Redesigning a nanobody against a perlucin-like protein

Let us begin with an arginine. It sits on a helix of our target, a perlucin-like protein from Neoheterodontei, with a tyrosine next door and a valine in the loop just beyond.

Here is the target: MFGVLVLLSLTGFGYSACPQGWQSDYGHCYQFNTSNRKTWTDAATACRYEDVRAHLVYIDSAEEDLYIVSKLKPLVDTGQSSDKLTSVWIGGEDPVEGAWQWYGTGDPIVEYTNWYPGQPDSGSGDHDEDCVCLVGNHNYLWQDHRCTEPMFYVCDME

And here is our starting binder, a nanobody: QVQLQESGGGLVQAGGSLRLSCAASGSTSGIEVMGWYRQAPGKQRELVAAIIGEDHAQYANSVKGRFTISRDNAANTVYLQMNSLKPEDTAVYYCNVERRITRHRPEEYWGQGTQVTVSS

Co-folded model of the target and the binder:
């Protein structure tokens, strides 16, 4: 009965197409938003307004990280004097100091990370909770930043 | 806590109409998303329609043009008007509500479900 159990993955294989303008890969649909910059909260809301199942992307493996970066590289103009102009919001947040999590699930960000050296930098001391971005000028490594800063963003859904 | 009271399901012939209601009560401040999912026997539960805020509606492709979602914010009630019903619309329909207390994790609530049966 060796090959029949493998077919369970085929019966769970959806033929659900991604929404128009979204890219299908890795079992997900992604939208790469590099035309307008939004605060982290406005970006999260924009994902929901595209599809109620969508959210700012969670990155939980090196393979997913490399895919997202490969799609961002041709879209983001790097080498600019301000890192923020090359930055891209993802769904990581720190609502309790030092407890980084994916915002929609509350899952802790511990198994896979890709922080820029010296990050996260808790020294910001601001009144807003810190949020996670990819920084194009730093090879899309992760940094924490004020959630109110306008940045590009990536939406995801399964 | 939010309590959900669904009504309006039943048996209808193909081509007919039904209107589902779901009233939210209890701690209703911060309700941001209201919607309907359905599950037919042997299938995964699927989104039918959702409304974000006061007036941003989304629909599954299979129901676009036939179903209309609307919301009465004063009554904390969401409606699903289902027209031109087909046998494949037969399912248990679940009300779903998301209540946002902080900017991070919404609390999610589900109704007990109401049966819709469309006979040919």
């Amino acid at each position: 009965m060796f090959g029949v159990l493998v077919l369970l993955s085929l019966t769970g294989f959806g033929y659900s197409a991604c929404p128009q303008g979204w890219q299908s890969d890795y079992g997900h649909c992604y939208q790469f938003n590099t035309s307008n910059r939004k605060t982290w909260t406005d970006a999260a809301t924009a994902c929901r307004y595209e599809d109620v199942r969508a959210h700012l992307v969670y990155i939980d493996s090196a393979e997913e990280d490399l895919y997202i970066v490969s799609k961002l590289k041709p879209l983001v103009d790097t080498g600019q004097s301000s890192d923020k102009l090359t930055s891209v919001w993802i769904g990581g947040e720190d609502p309790v100091e030092g407890a980084w999590q994916w915002y929609g699930t509350g899952d802790p960000i511990v198994e896979y990370t890709n922080w820029y050296p010296g990050q996260p930098d808790s020294g910001s001391g601001d009144h807003d909770e810190d949020c996670v971005c990819l920084v194009g000028n730093h090879n899309y490594l992760w940094q924490d930043h004020r959630c109110t800063e306008p940045m590009f963003y990536v939406c995801d859904m399964e | 806590q939010v309590q959900l009271q669904e009504s309006g399901g039943g048996l209808v012939q193909a081509g007919g109409s039904l209107r589902l209601s779901c009233a939210a009560s209890g701690s209703t401040s911060g309700i941001e998303v209201m919607g309907w999912y359905r599950q037919a026997p042997g299938k995964q539960r699927e989104l039918v329609a959702a409304i974000i805020g006061e007036d941003h509606a989304q629909y599954a492709n299979s129901v676009k043009g036939r179903f209309t979602i609307s919301r009465d914010n004063a009554a904390n009630t969401v409606y699903l008007q289902m027209n031109s019903l087909k046998p494949e619309d037969t399912a248990v329909y679940y009300c779903n509500v998301e209540r946002r207390i902080t900017r991070h994790r919404p609390e999610e609530y589900w109704g007990q479900g109401t049966q819709v049966t469309v006979s040919s």

All structures and binding effects are modeled estimates, untested by experiment. Numbering runs sequentially along each chain, not by an antibody scheme.

That arginine is target Arg48, and the binder's Glu98 forms a salt bridge with it. The binder's CDR2 lies against target Tyr49 and Val52, while its CDR3 reaches target Glu93. Each round modifies the best design so far, which we call the reference.

1. Set against the starting reference, the change I52F in CDR2 is predicted to outperform it. The binder's isoleucine rests on target Arg48, Tyr49 and Val52. Phenylalanine keeps those partners and also reaches Thr45, so the benefit plausibly comes from covering more of the helix. We carry it forward.

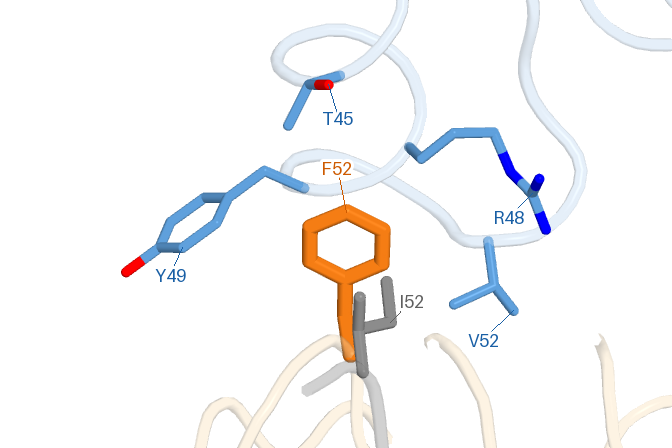
I52F beside target Thr45, Arg48, Tyr49 and Val52, with the old side chain gray, the new one orange and target residues blue. Each close-up shows one of several predicted models, with close polar atoms joined by dashes; the description keeps to bonds found in a majority of the models.

2. Once R100W and R103P are adopted in CDR3, the binder is predicted to bind far more tightly. Binder Arg100 holds a positive charge near target Arg48; tryptophan removes that likely repulsion and lies against Arg48 and Thr45. Binder Arg103, by now salt-bridged to target Asp130 and touching Cys147, becomes a proline resting on Thr41. The pose shifts, and we cannot divide the credit between the changes. Both join the reference.

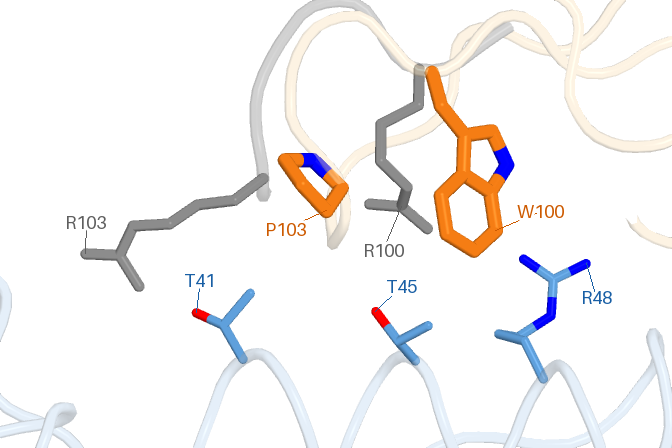
R100W and R103P with target Thr41, Thr45 and Arg48, the old binder overlaid on the new pose.

3. Now the binder is changed by P103S, and predicted binding is impaired. Proline sits against target Thr41, whereas serine only grazes Thr41 and Thr45. The proline ring probably offers both nonpolar contact and a stiffer loop, so we keep it.

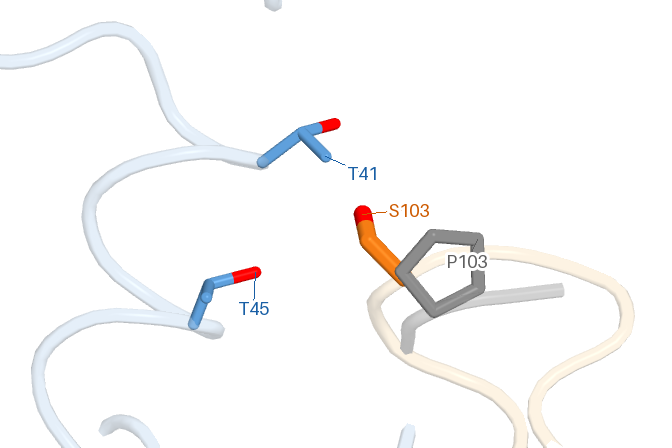
P103S near target Thr41 and Thr45.

4. The E98S form is modeled to grip the target much less tightly. The salt bridge from this CDR3 position to target Arg48 becomes a hydrogen bond, the pose moves, and binder Trp100 leaves Thr45 and Arg48. The charge pair seems to anchor the neighboring packing too. Glutamate stays.

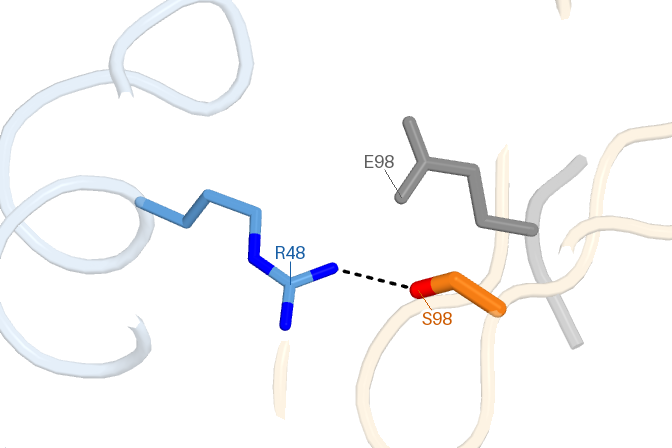
E98S with target Arg48.

5. There is reason to expect that H56W, in CDR2, makes binding neither much stronger nor much weaker. Both residues lie against target Tyr49 and hydrogen-bond to its backbone. Tryptophan gives up a further hydrogen bond to that tyrosine, but as the pose adjusts, binder Glu32 gains one, which may compensate. The reference stands.

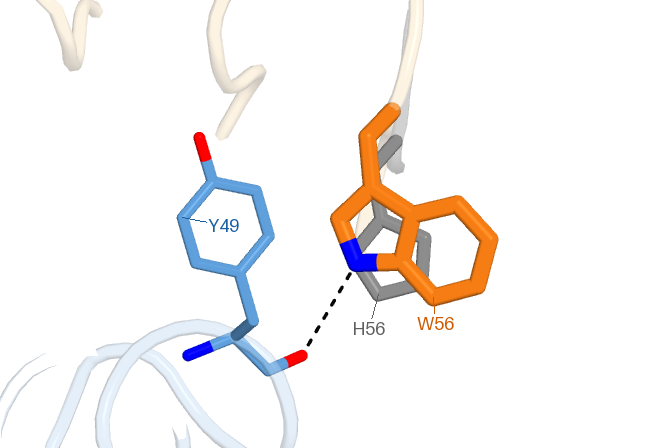
H56W with target Tyr49.

6. Should R105Q be adopted, the target is expected to be held more weakly. In the reference, this CDR3 arginine forms a salt bridge with target Glu93 and leans on Pro95. Glutamine offers only a hydrogen bond to Glu93, apparently a poor exchange for charge and reach. We retain arginine.

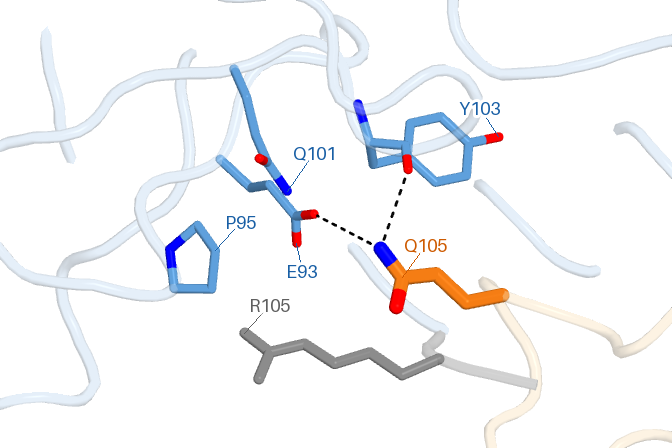
R105Q with target Glu93, Pro95, Gln101 and Tyr103.

7. Against the reference, A50F in CDR2 is predicted to underperform badly. The ring touches target Val52, just as alanine does, but the binder's framework Leu47 loses its hold on that valine, and binder Gln58 loses its hydrogen bond to target Asp51. Bulk here seems to crowd out the neighbors. Alanine remains.

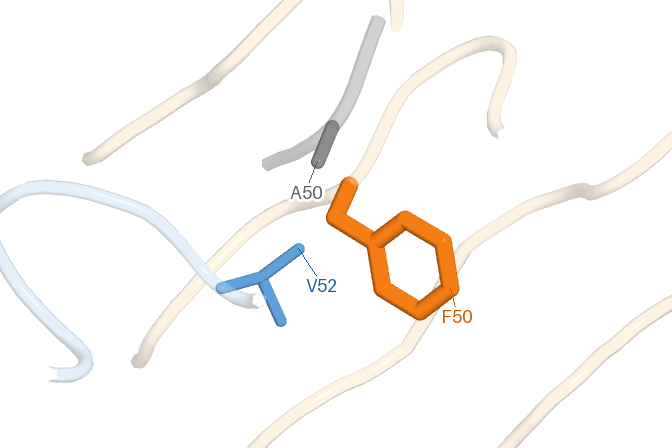
A50F with target Val52.

8. With Q58F adopted in CDR2, the binder is expected to bind far more loosely. Glutamine hydrogen-bonds to target Asp51 and the backbone of Val52. Phenylalanine lies against Glu50, Asp51 and Val52 but cannot supply those bonds; the pose shifts, and binder Leu47 comes off Val52. This loop appears to need a polar partner, and we discard the change.

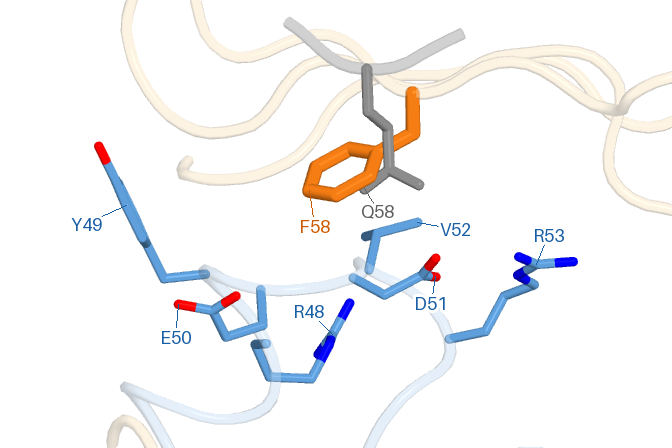
Q58F along target residues Arg48 to Arg53.

9. Next comes F52Q, and what follows in the prediction is weaker binding. In the current pose, binder Phe52 covers target Arg48 and Tyr49. Glutamine reaches only Tyr49, and binder Pro103 loses Thr41. A polar amide is presumably a poorer cover for this surface, so phenylalanine stays.

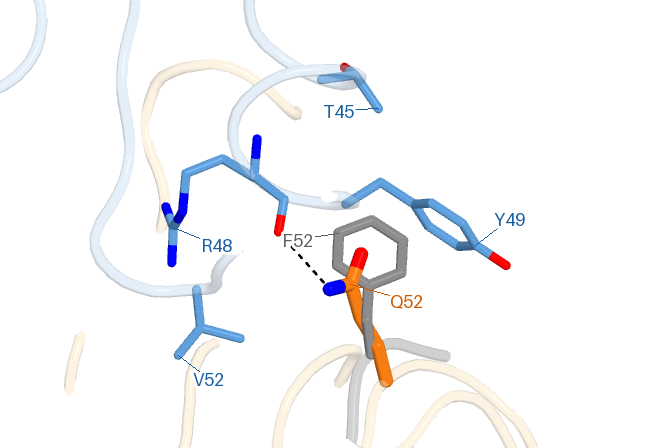
F52Q with target Thr45, Arg48, Tyr49 and Val52.

10. The P106L form has a far weaker predicted grip. This CDR3 proline hardly meets target Arg48, while leucine makes real contact with target Tyr103. But the pose changes, taking binder Trp100 off Thr45 and binder Leu47 off Arg53. The proline may matter chiefly for loop shape, and we leave it in place.

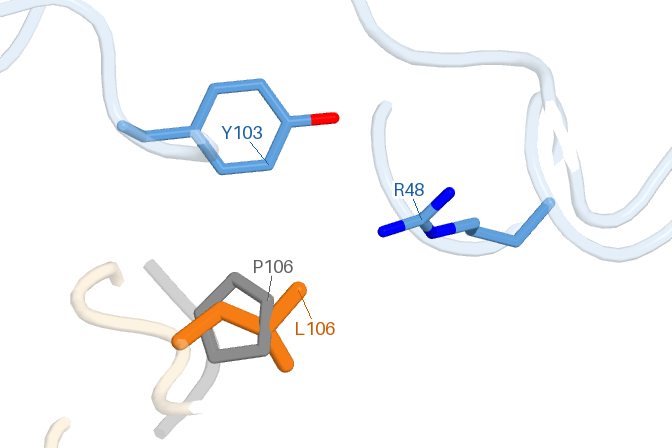
P106L with target Arg48 and Tyr103, the old binder overlaid on the new pose.

11. We have reason to expect that F52K makes binding weaker. Lysine hydrogen-bonds to the backbone of target Tyr49 and touches Tyr49 and Val52. Like glutamine, however, it gives up Arg48, and binder Pro103 again loses Thr41. New polar contacts seem not to replace a hydrophobic side chain here. The reference is unchanged.

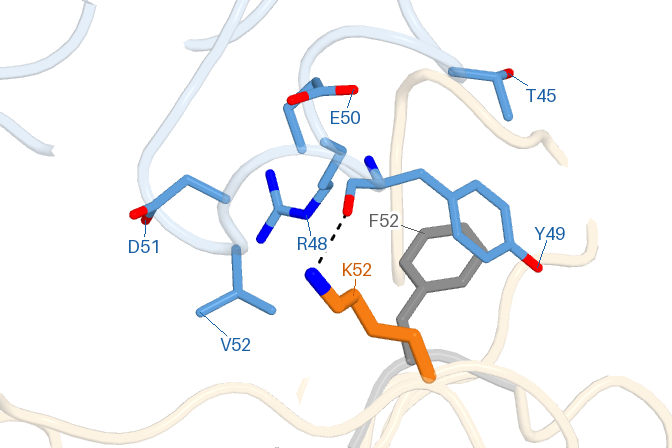
F52K with target Thr45 and residues Arg48 to Val52.

12. Should E98R and R105I be adopted together in CDR3, we expect the target to be held far more weakly. No reliable pose emerges, so we can reason only from the old contacts. The changes remove the salt bridge partners of target Arg48 and Glu93, and the first could put like charges face to face. We cannot apportion the blame, and we keep neither.

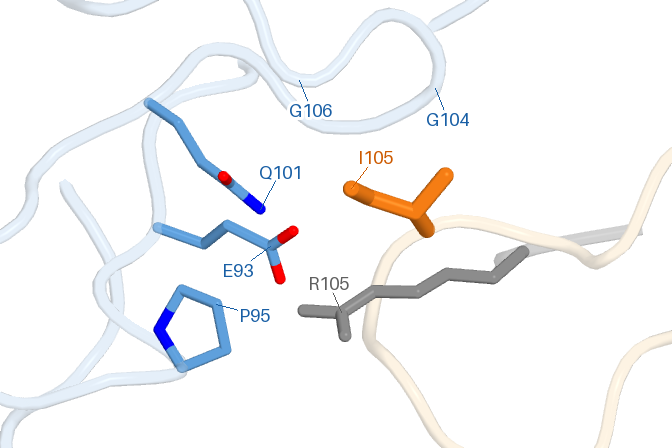
R105I with target Glu93, Pro95, Gln101, Gly104 and Gly106.

13. Q58K is predicted to fall far short of the reference. Lysine might seem a natural partner for target Asp51, but the model cannot place this binder with confidence. Perhaps the loop needs glutamine's amide, which both donates and accepts hydrogen bonds, as neither lysine nor phenylalanine can. Glutamine remains.

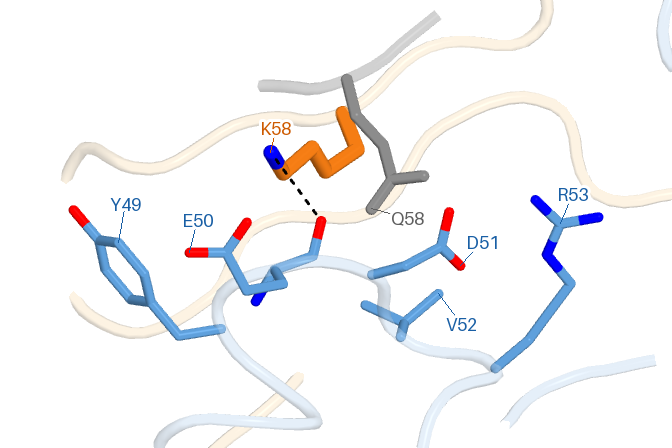
Q58K along target residues Tyr49 to Arg53.

14. Once F52L is adopted, the binder is predicted to bind more tightly. Leucine keeps target Arg48 and Tyr49 and adds Val52. Binder Glu32 and the backbone of binder Gly53 gain hydrogen bonds to Tyr49, while binder Gln58 trades its bond to Asp51 for one to the Arg48 backbone. Leucine's shape may let its neighbors settle closer, although the original isoleucine touched the same residues, so contacts alone do not explain the preference. This becomes the reference.

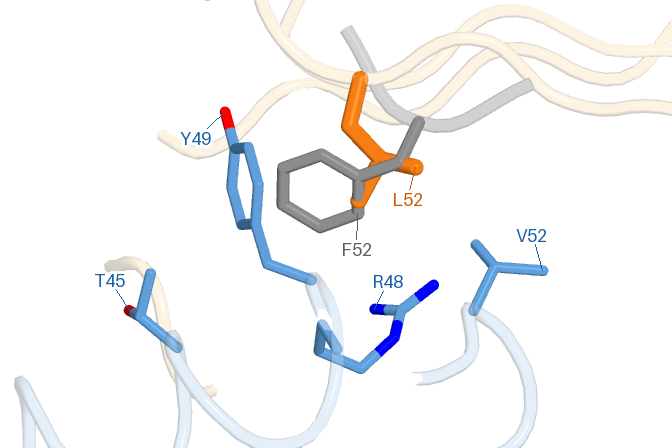
F52L with target Thr45, Arg48, Tyr49 and Val52.

15. The binder is changed by V33F in CDR1, with essentially no net effect on predicted binding. Valine only brushes target Arg48 and Val52. Phenylalanine settles against Val52, but binder Leu52 loses Arg48, and the two effects may cancel. We stay with valine.

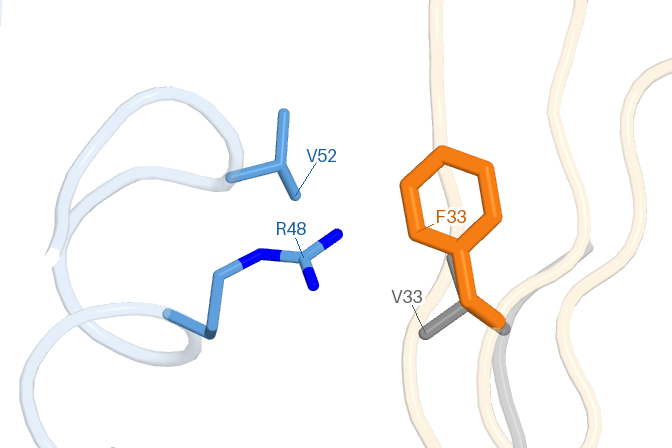
V33F with target Arg48 and Val52.

16. The A50L form is modeled to grip the target far less tightly. Leucine touches target Val52, as alanine does, but binder Leu47 loses that contact and binder Gln58 loses a hydrogen bond to the Tyr49 backbone. As with phenylalanine, there seems to be too little room. Alanine stays.

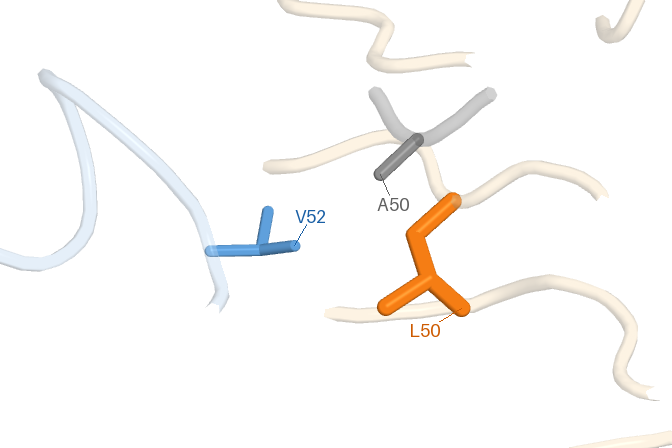
A50L with target Val52.

Our best design, then, comes from round 14 and carries I52L, R100W and R103P. Its modeled interface is confident, and it is predicted to bind far better than the starting nanobody.

Here is its sequence: QVQLQESGGGLVQAGGSLRLSCAASGSTSGIEVMGWYRQAPGKQRELVAAILGEDHAQYANSVKGRFTISRDNAANTVYLQMNSLKPEDTAVYYCNVERWITPHRPEEYWGQGTQVTVSS

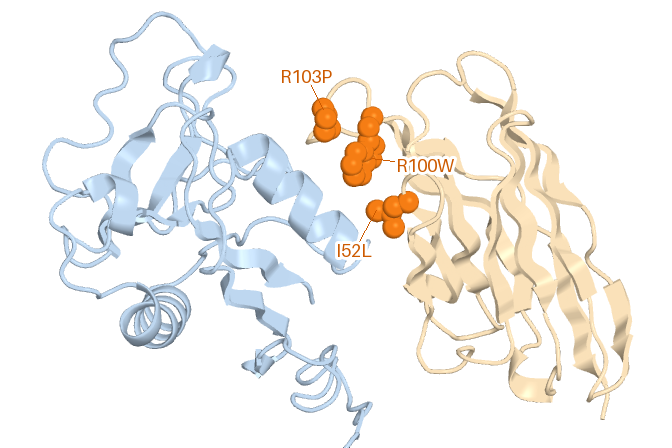
The final complex, with the target pale blue, the binder pale orange and the side chains that differ from the start as orange spheres.

So what does this target want? Around its Arg48, the predictions favor an acidic partner at binder position 98 and nonpolar cover nearby: leucine at 52, and tryptophan at 100, though that was tested only alongside proline at 103. At target Val52, they favor a small alanine at binder position 50, leaving room for Leu47, with glutamine at 58 bonding to the target backbone. Target Glu93 is best served by arginine at 105, and CDR3 fares better with its prolines at 103 and 106.

The predictions argue against bulk at binder position 50, polar or charged side chains at 52, phenylalanine or lysine at 58, and giving up either salt bridge. Larger aromatics at 33 and 56 are tolerated, but bring no predicted gain.